Side-chain replacements in a minibinder for an archaeal DNA-binding protein

The target was a DNA-binding protein from Archaea: MRSLVARDIKQRSVIIDTNALMIPCQFGVDVFSELKEMGYNKFLVPEEVVKELNKLYVHAKGKDKTAASIALSLLDRCDIVEAEGNPDDVIIKIAEERGAAVVTNDIELKRRLKEKKITTVYLRQKKRLIVG

The starting binder had 84 residues: QSLIELFFELVKKGKISDKEFEEMFKEIVEEAKKKGKLAVYYQLAAYGQDPDNPRIKELFLKNIKKYIKGKILKKVLKFWKELQ

In silico complex, binder last:
């Protein structure tokens, strides 16, 4: 590939939270492939999400433990972002700082993101991701 | 189903020695430092928190303090304590 083309392709970042990392196991949706098709090439996971997944893994049983284990394995595809504080506030802060989109089905978080003109991506009908 | 999980299970069951586990722990941490893999430290803490097995807790504490320092160590130990 020519170097000029590589420079013209902007880094397109998207923030993935705990619920979104569990989608592949819970619903059989390849979230990463769908995000790549939308043009996202950098997957950001807040540090607190890593901690939450590990807490779920340690304390959960059965299906929930399996989902957490699979979500933890998906972190190899992601860049961990150091950030402390309320999860929703952290997500909005990272999105503003990095120019990143956010994967979420949380109605209140979507409202806050739209107020700040931050792109949201959500799971429709448990089948595919849609830009909202 | 990580290599980390396997090492903790092996030492817990006595299938590898504490010394063999410590050598593997060192290798895991050195690779994580080289590649900047913060998630590895939280995974080590998660597997190193066993409410029914003080030996596993001791083994984790000994090794994490030996190979990790500073801000990262403080974060990891705080998380490890919160898992209780």
């Amino acid at each position: 590939m020519r170097s000029l083309v590589a420079r013209d392709i902007k880094q397109r970042s998207v923030i993935i939270d705990t619920n979104a990392l569990m989608i592949p196991c819970q619903f059989g949706v390849d979230v990463f492939s769908e995000l790549k098709e939308m043009g996202y090439n950098k997957f950001l996971v807040p540090e607190e999400v890593v901690k939450e997944l590990n807490k779920l893994y340690v304390h959960a049983k059965g299906k929930d433990k399996t989902a957490a284990s699979i979500a933890l394995s998906l972190l190899d595809r992601c860049d961990i972002v150091e950030a402390e504080g309320n999860p929703d506030d952290v997500i909005i802060k990272i999105a503003e700082e990095r120019g990143a989109a956010v994967v979420t089905n949380d109605i209140e978080l979507k409202r806050r993101l739209k107020e700040k003109k931050i792109t949201t991506v959500y799971l429709r009908q448990k089948k595919r991701l849609i830009v909202g | 189903q990580s290599l980390i999980e396997l090492f903790f299970e092996l030492v817990k069951k006595g299938k590898i020695s504490d010394k063999e586990f410590e050598e593997m722990f060192k290798e895991i941490v050195e690779e994580a430092k080289k590649k900047g893999k913060l998630a590895v430290y939280y995974q080590l803490a998660a597997y190193g928190q066993d409410p029914d097995n003080p030996r596993i807790k001791e083994l984790f504490l000994k090794n994490i303090k030996k190979y990790i320092k500073g801000k990262i160590l403080k974060k990891v130990l705080k998380f490890w304590k919160e898992l209780q």

All structures and outcomes described here were computed, and none was tested by experiment.

In the first trial, L38Y ranked worse than the starting design, which remained the parent sequence. L38, in the binder's third helix, had rested against target E47. With tyrosine, the binder could not be placed reliably, so poor accommodation of the larger ring was only a possible explanation.

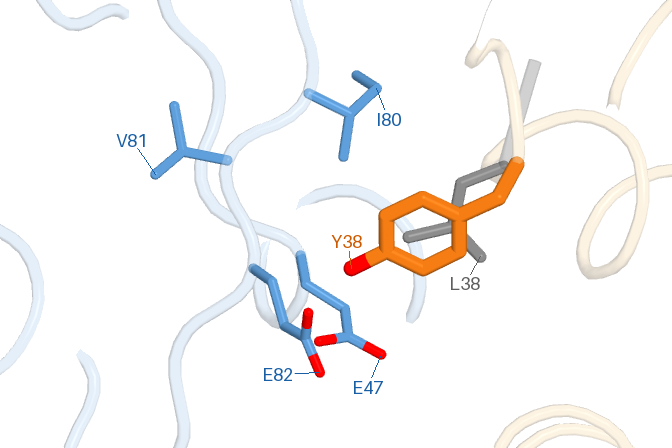
Binder replacement L38Y, with the old side chain in gray, the new one in orange, and target E47, I80, V81 and E82 in blue. In every panel, a dashed line is a polar contact in that particular model; only those that persist from model to model count as bonds in the text.

L38K, at the same site, weakened predicted binding. Lysine might have paired with the acidic target E47, but no dependable binding arrangement emerged. Together, the two trials suggested that this position preferred a moderately sized aliphatic side chain.

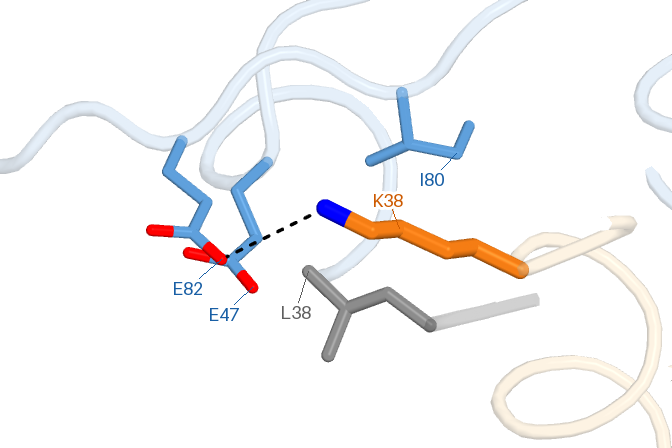
Binder replacement L38K beside target E47, I80 and E82.

A39S, one residue along the helix, left the ranking about the same and was not kept. Alanine had contacted target V50, and serine touched both V50 and I80. This hydrophobic patch apparently tolerated a small hydroxyl group without rewarding it.

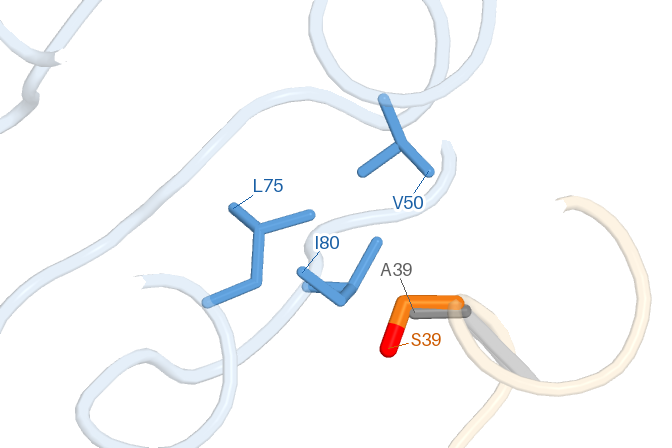
Binder replacement A39S with target V50, L75 and I80.

F79Y, in the fifth helix, was predicted to diminish binding and was discarded. Phenylalanine had lain across target K51, N54 and K55, where lysine's methylene groups can offer a nonpolar surface. The added hydroxyl may have been hard to accommodate, although the variant's placement was too uncertain to show this.

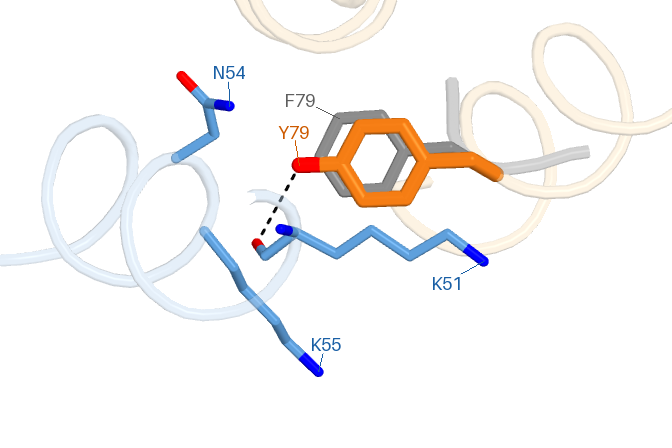
Binder replacement F79Y with target K51, N54 and K55.

K37N, in a binder loop, ranked better and entered the parent sequence. Lysine had only grazed target D76, and asparagine made similarly faint contact with target I80. The neighboring binder residue L38 shifted from target E47 to E82, so the benefit may have come from a local readjustment.

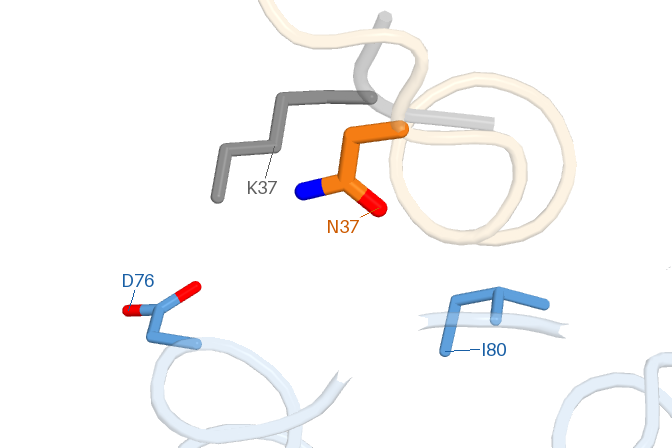
Binder replacement K37N near target D76 and I80.

With I4H, in the first helix, predicted binding became much stronger, and the replacement was carried forward. Isoleucine had made no consistent contact, and histidine merely brushed target D76. Elsewhere, binder Q43 gained a hydrogen bond to the backbone of target L72, binder D50 took over from E5 in hydrogen bonding to target Y57, and binder L38 regained target E47. The polar side chain may therefore have helped by changing how the binder sat.

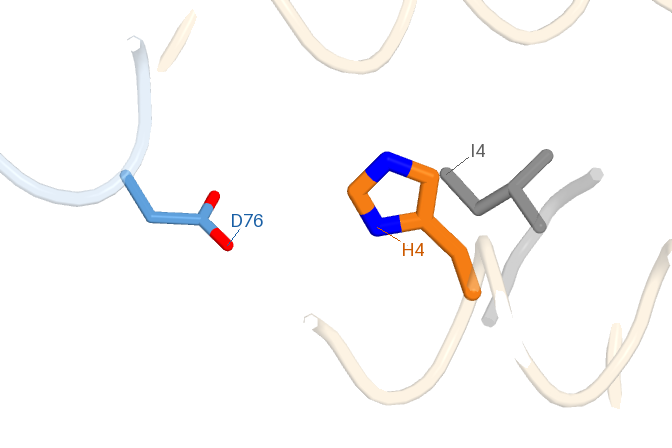
Binder replacement I4H near target D76.

Q43N, in the third helix, ranked worse than the parent sequence, now I4H/K37N. Shorter by one methylene group, asparagine hydrogen bonded to target N54 instead of the L72 backbone. Binder D50 lost its hydrogen bond and packing with target Y57, and binder Y42 lost its packing with target E47. The new bond apparently did not compensate.

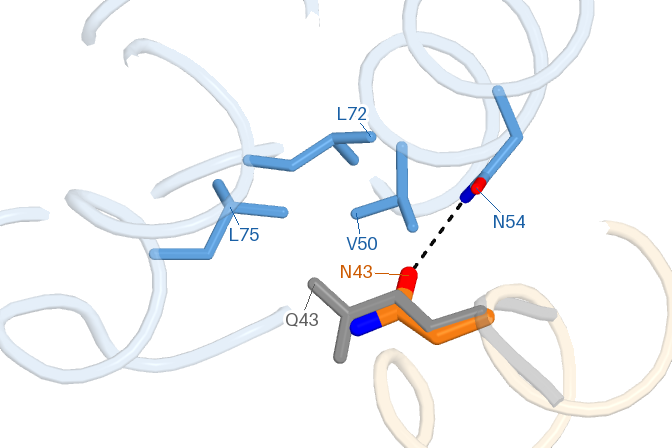
Binder replacement Q43N among target V50, N54, L72 and L75.

A39I made the modelled interface deteriorate sharply. Isoleucine kept alanine's contacts with target V50 and I80 and also reached L75, but binder Q43 lost its bond to the target L72 backbone. Since serine had been tolerated here, size was the likely problem: a branched side chain could have propped the helix away despite matching the hydrophobic surface.

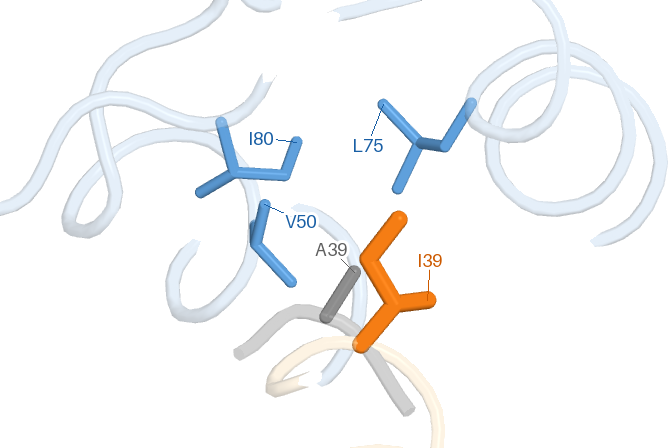
Binder replacement A39I with target V50, L75 and I80.

I28V, in the second helix, was predicted to boost binding and joined the parent sequence. Neither side chain touched the target consistently. Nevertheless, binder S2 and H4 both gained hydrogen bonds to target D76, and binder P51 settled against target V58. Removing one carbon may have adjusted the packing of the binder's own helices, bringing other residues into reach.

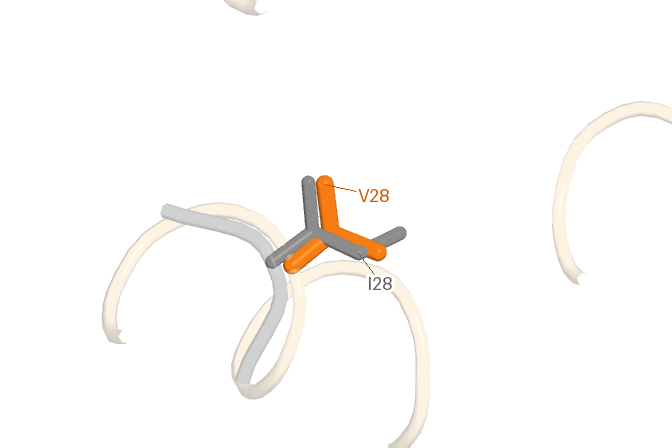
Binder replacement I28V, with no target residue near enough to be drawn.

Q43F ranked far worse than the parent sequence, now I4H/I28V/K37N. In that design, glutamine only skimmed target N54, L72 and L75. Phenylalanine pressed against the two leucines, but binder D52 lost its salt bridge and packing with target K65. Local hydrophobic contact seemed to come at the expense of the loop beyond the helix, and neither a shorter amide nor a ring had matched glutamine.

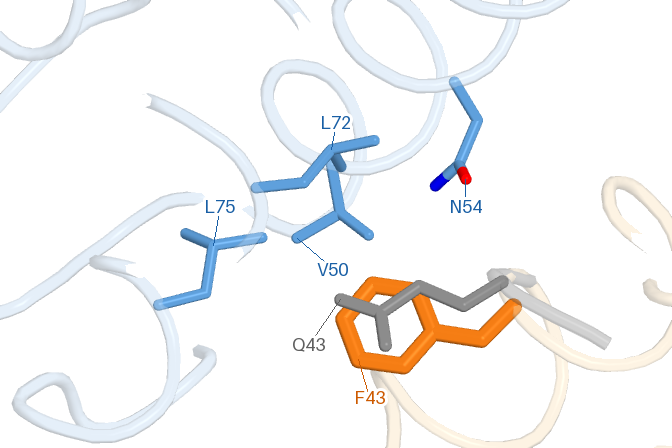
Binder replacement Q43F among target V50, N54, L72 and L75.

Predicted binding was much weaker with L83K, in the fifth helix. Leucine had nestled against target K55 and V58 while its backbone hydrogen bonded to target H59. Lysine held no lasting contact, perhaps because its charge was unwelcome beside target K55. Binder P51 and D52 also released target V58 and K65, respectively, although binder L38 gained target I80.

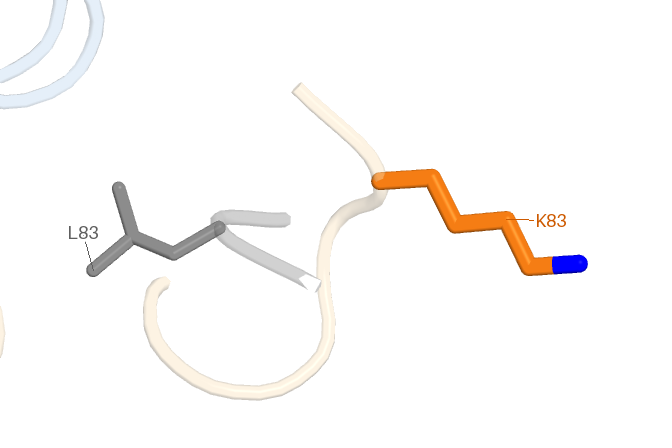
Binder replacement L83K, with the old binder superimposed on the new pose and no target residue near enough to be drawn.

L83A ranked worse than the parent sequence. Alanine preserved the backbone bond to target H59 and touched target N54 and V58, but no longer reached K55. Binder A39, Y42 and Q43 gained contacts with target L75, I80 and D76, respectively, while binder S2 lost target D76 and binder L38 lost target E47 and E82. The smaller penalty than with lysine suggested that nonpolar character kept this end in place and that leucine's size added to the fit.

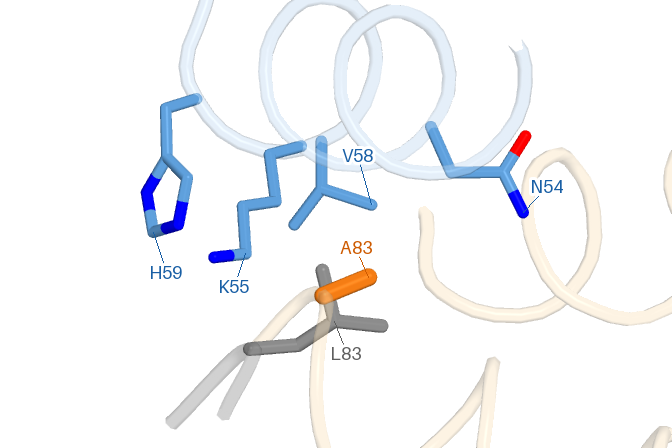
Binder replacement L83A with target N54, K55, V58 and H59.

Y47L, in the third helix, was predicted to diminish binding greatly. Tyrosine had leaned against target Y57, whereas the leucine variant gave no trustworthy arrangement of the complex. Hydrophobicity alone seemed insufficient, possibly because the target's ring needed a broad aromatic partner.

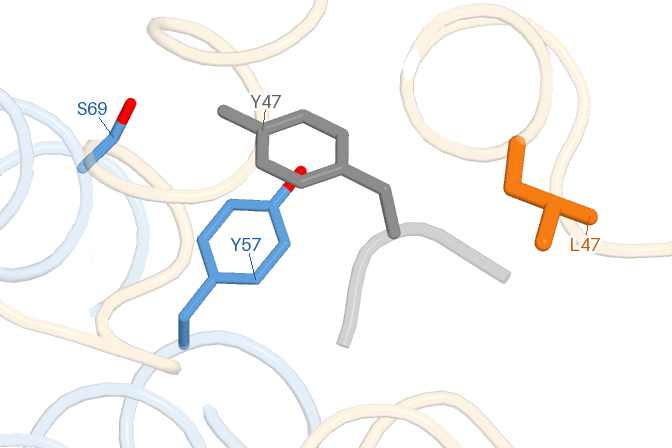
Binder replacement Y47L, superimposed on the earlier design's pose, with target Y57 and S69.

With A46L, the modelled interface deteriorated markedly. Alanine had sat against target N54, and leucine extended to Y57 and V58 as well. However, the adjacent binder Y47 lost target Y57, and binder S2 and H4 lost their bonds to target D76. New packing of binder L38 with target I80 and binder K75 with target E82 did not offset this. The larger side chain probably crowded a closely fitting region.

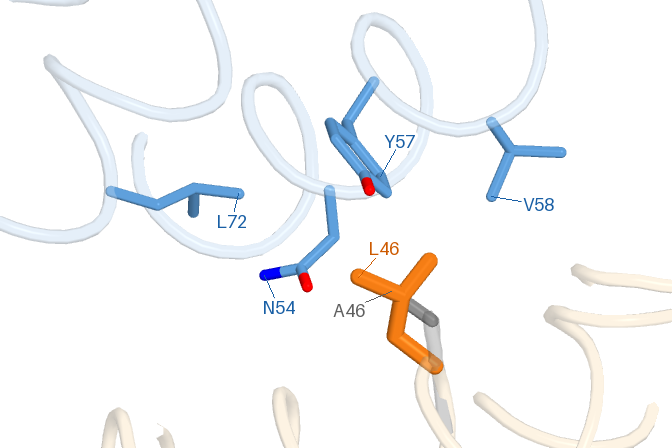
Binder replacement A46L with target N54, Y57, V58 and L72.

E5K, in the first helix, left predicted binding essentially unchanged and was not adopted. Glutamate had placed a negative charge near target D76. Lysine formed a salt bridge there, and also contacted target S73 and hydrogen bonded to its backbone. These favorable-looking contacts did not explain the neutral result, although exposed charge pairs often gain little in competition with water.

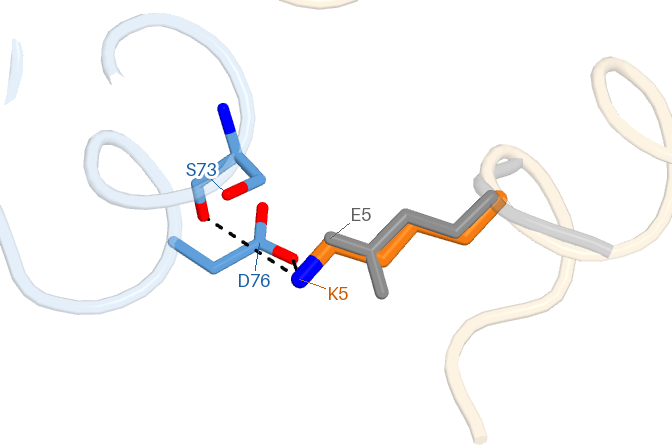
Binder replacement E5K with target S73 and D76.

A46P ranked far worse than the parent sequence. Proline kept the contact with target N54 and added V58, while binder L38, A39 and E82 gained target I80, L75 and K51, respectively. Packing was lost between binder L38 and target E82, binder Y42 and target E47, and binder Y47 and target Y57. Proline may have distorted the helix, but both replacements of A46 broke the tyrosine pairing, suggesting a shared cause.

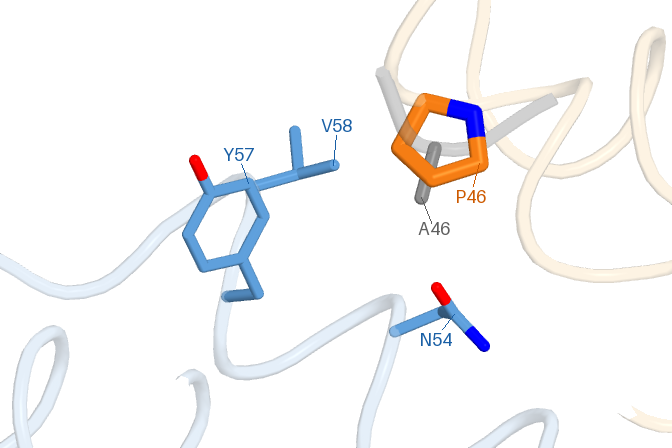
Binder replacement A46P with target N54, Y57 and V58.

The best design was I4H/I28V/K37N, which ranked far better than the start and had a confidently predicted interface. Its sequence was: QSLHELFFELVKKGKISDKEFEEMFKEVVEEAKKKGNLAVYYQLAAYGQDPDNPRIKELFLKNIKKYIKGKILKKVLKFWKELQ

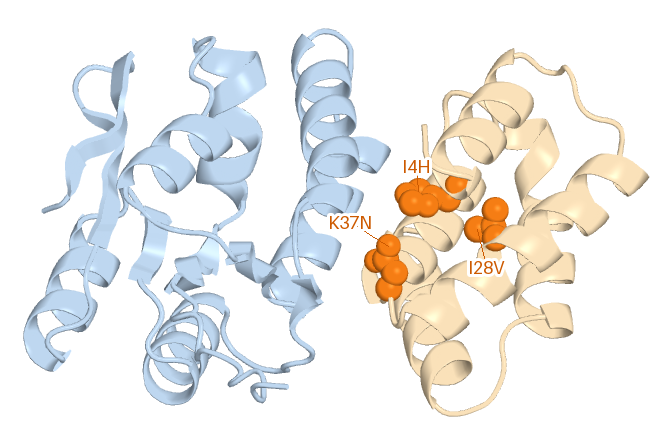
The whole final complex, with the target in pale blue, the binder in pale orange, and the side chains changed by I4H/I28V/K37N as orange spheres.

Overall, the predictions favored a binder whose third and fifth helices fitted closely against the target's helical surface. In the third helix, they preferred leucine at 38 beside target E47 and E82, a small residue at 39 against target V50 and I80, glutamine at 43, alanine at 46 against target N54, and tyrosine at 47 against target Y57. In the fifth, they preferred phenylalanine at 79 over target K51, N54 and K55, and leucine at 83 against target K55 and V58. Binder Y42, never replaced, covered target E47, V50 and K51.

Polar contacts surrounded this core. Binder S2 and H4 hydrogen bonded to target D76, binder D50 and D52 paired with target K65, and binder E82 paired with target K55. Binder K71 and K75 met the acidic patch of target E47, E82 and E84. Of these binder positions, only 4 was varied, so the others' individual worth remained unknown.

The predictions disfavored bulk at binder positions 39, 43 and 46, a shorter amide at 43, proline at 46, lysine at 38 or 83, tyrosine at 38 or 79, and trimming Y47 or L83. Extra contacts at a replaced residue were a poor guide when others were lost elsewhere. The predicted gains came from histidine at 4, valine at 28 and asparagine at 37, all at positions that had made little or no contact with the target.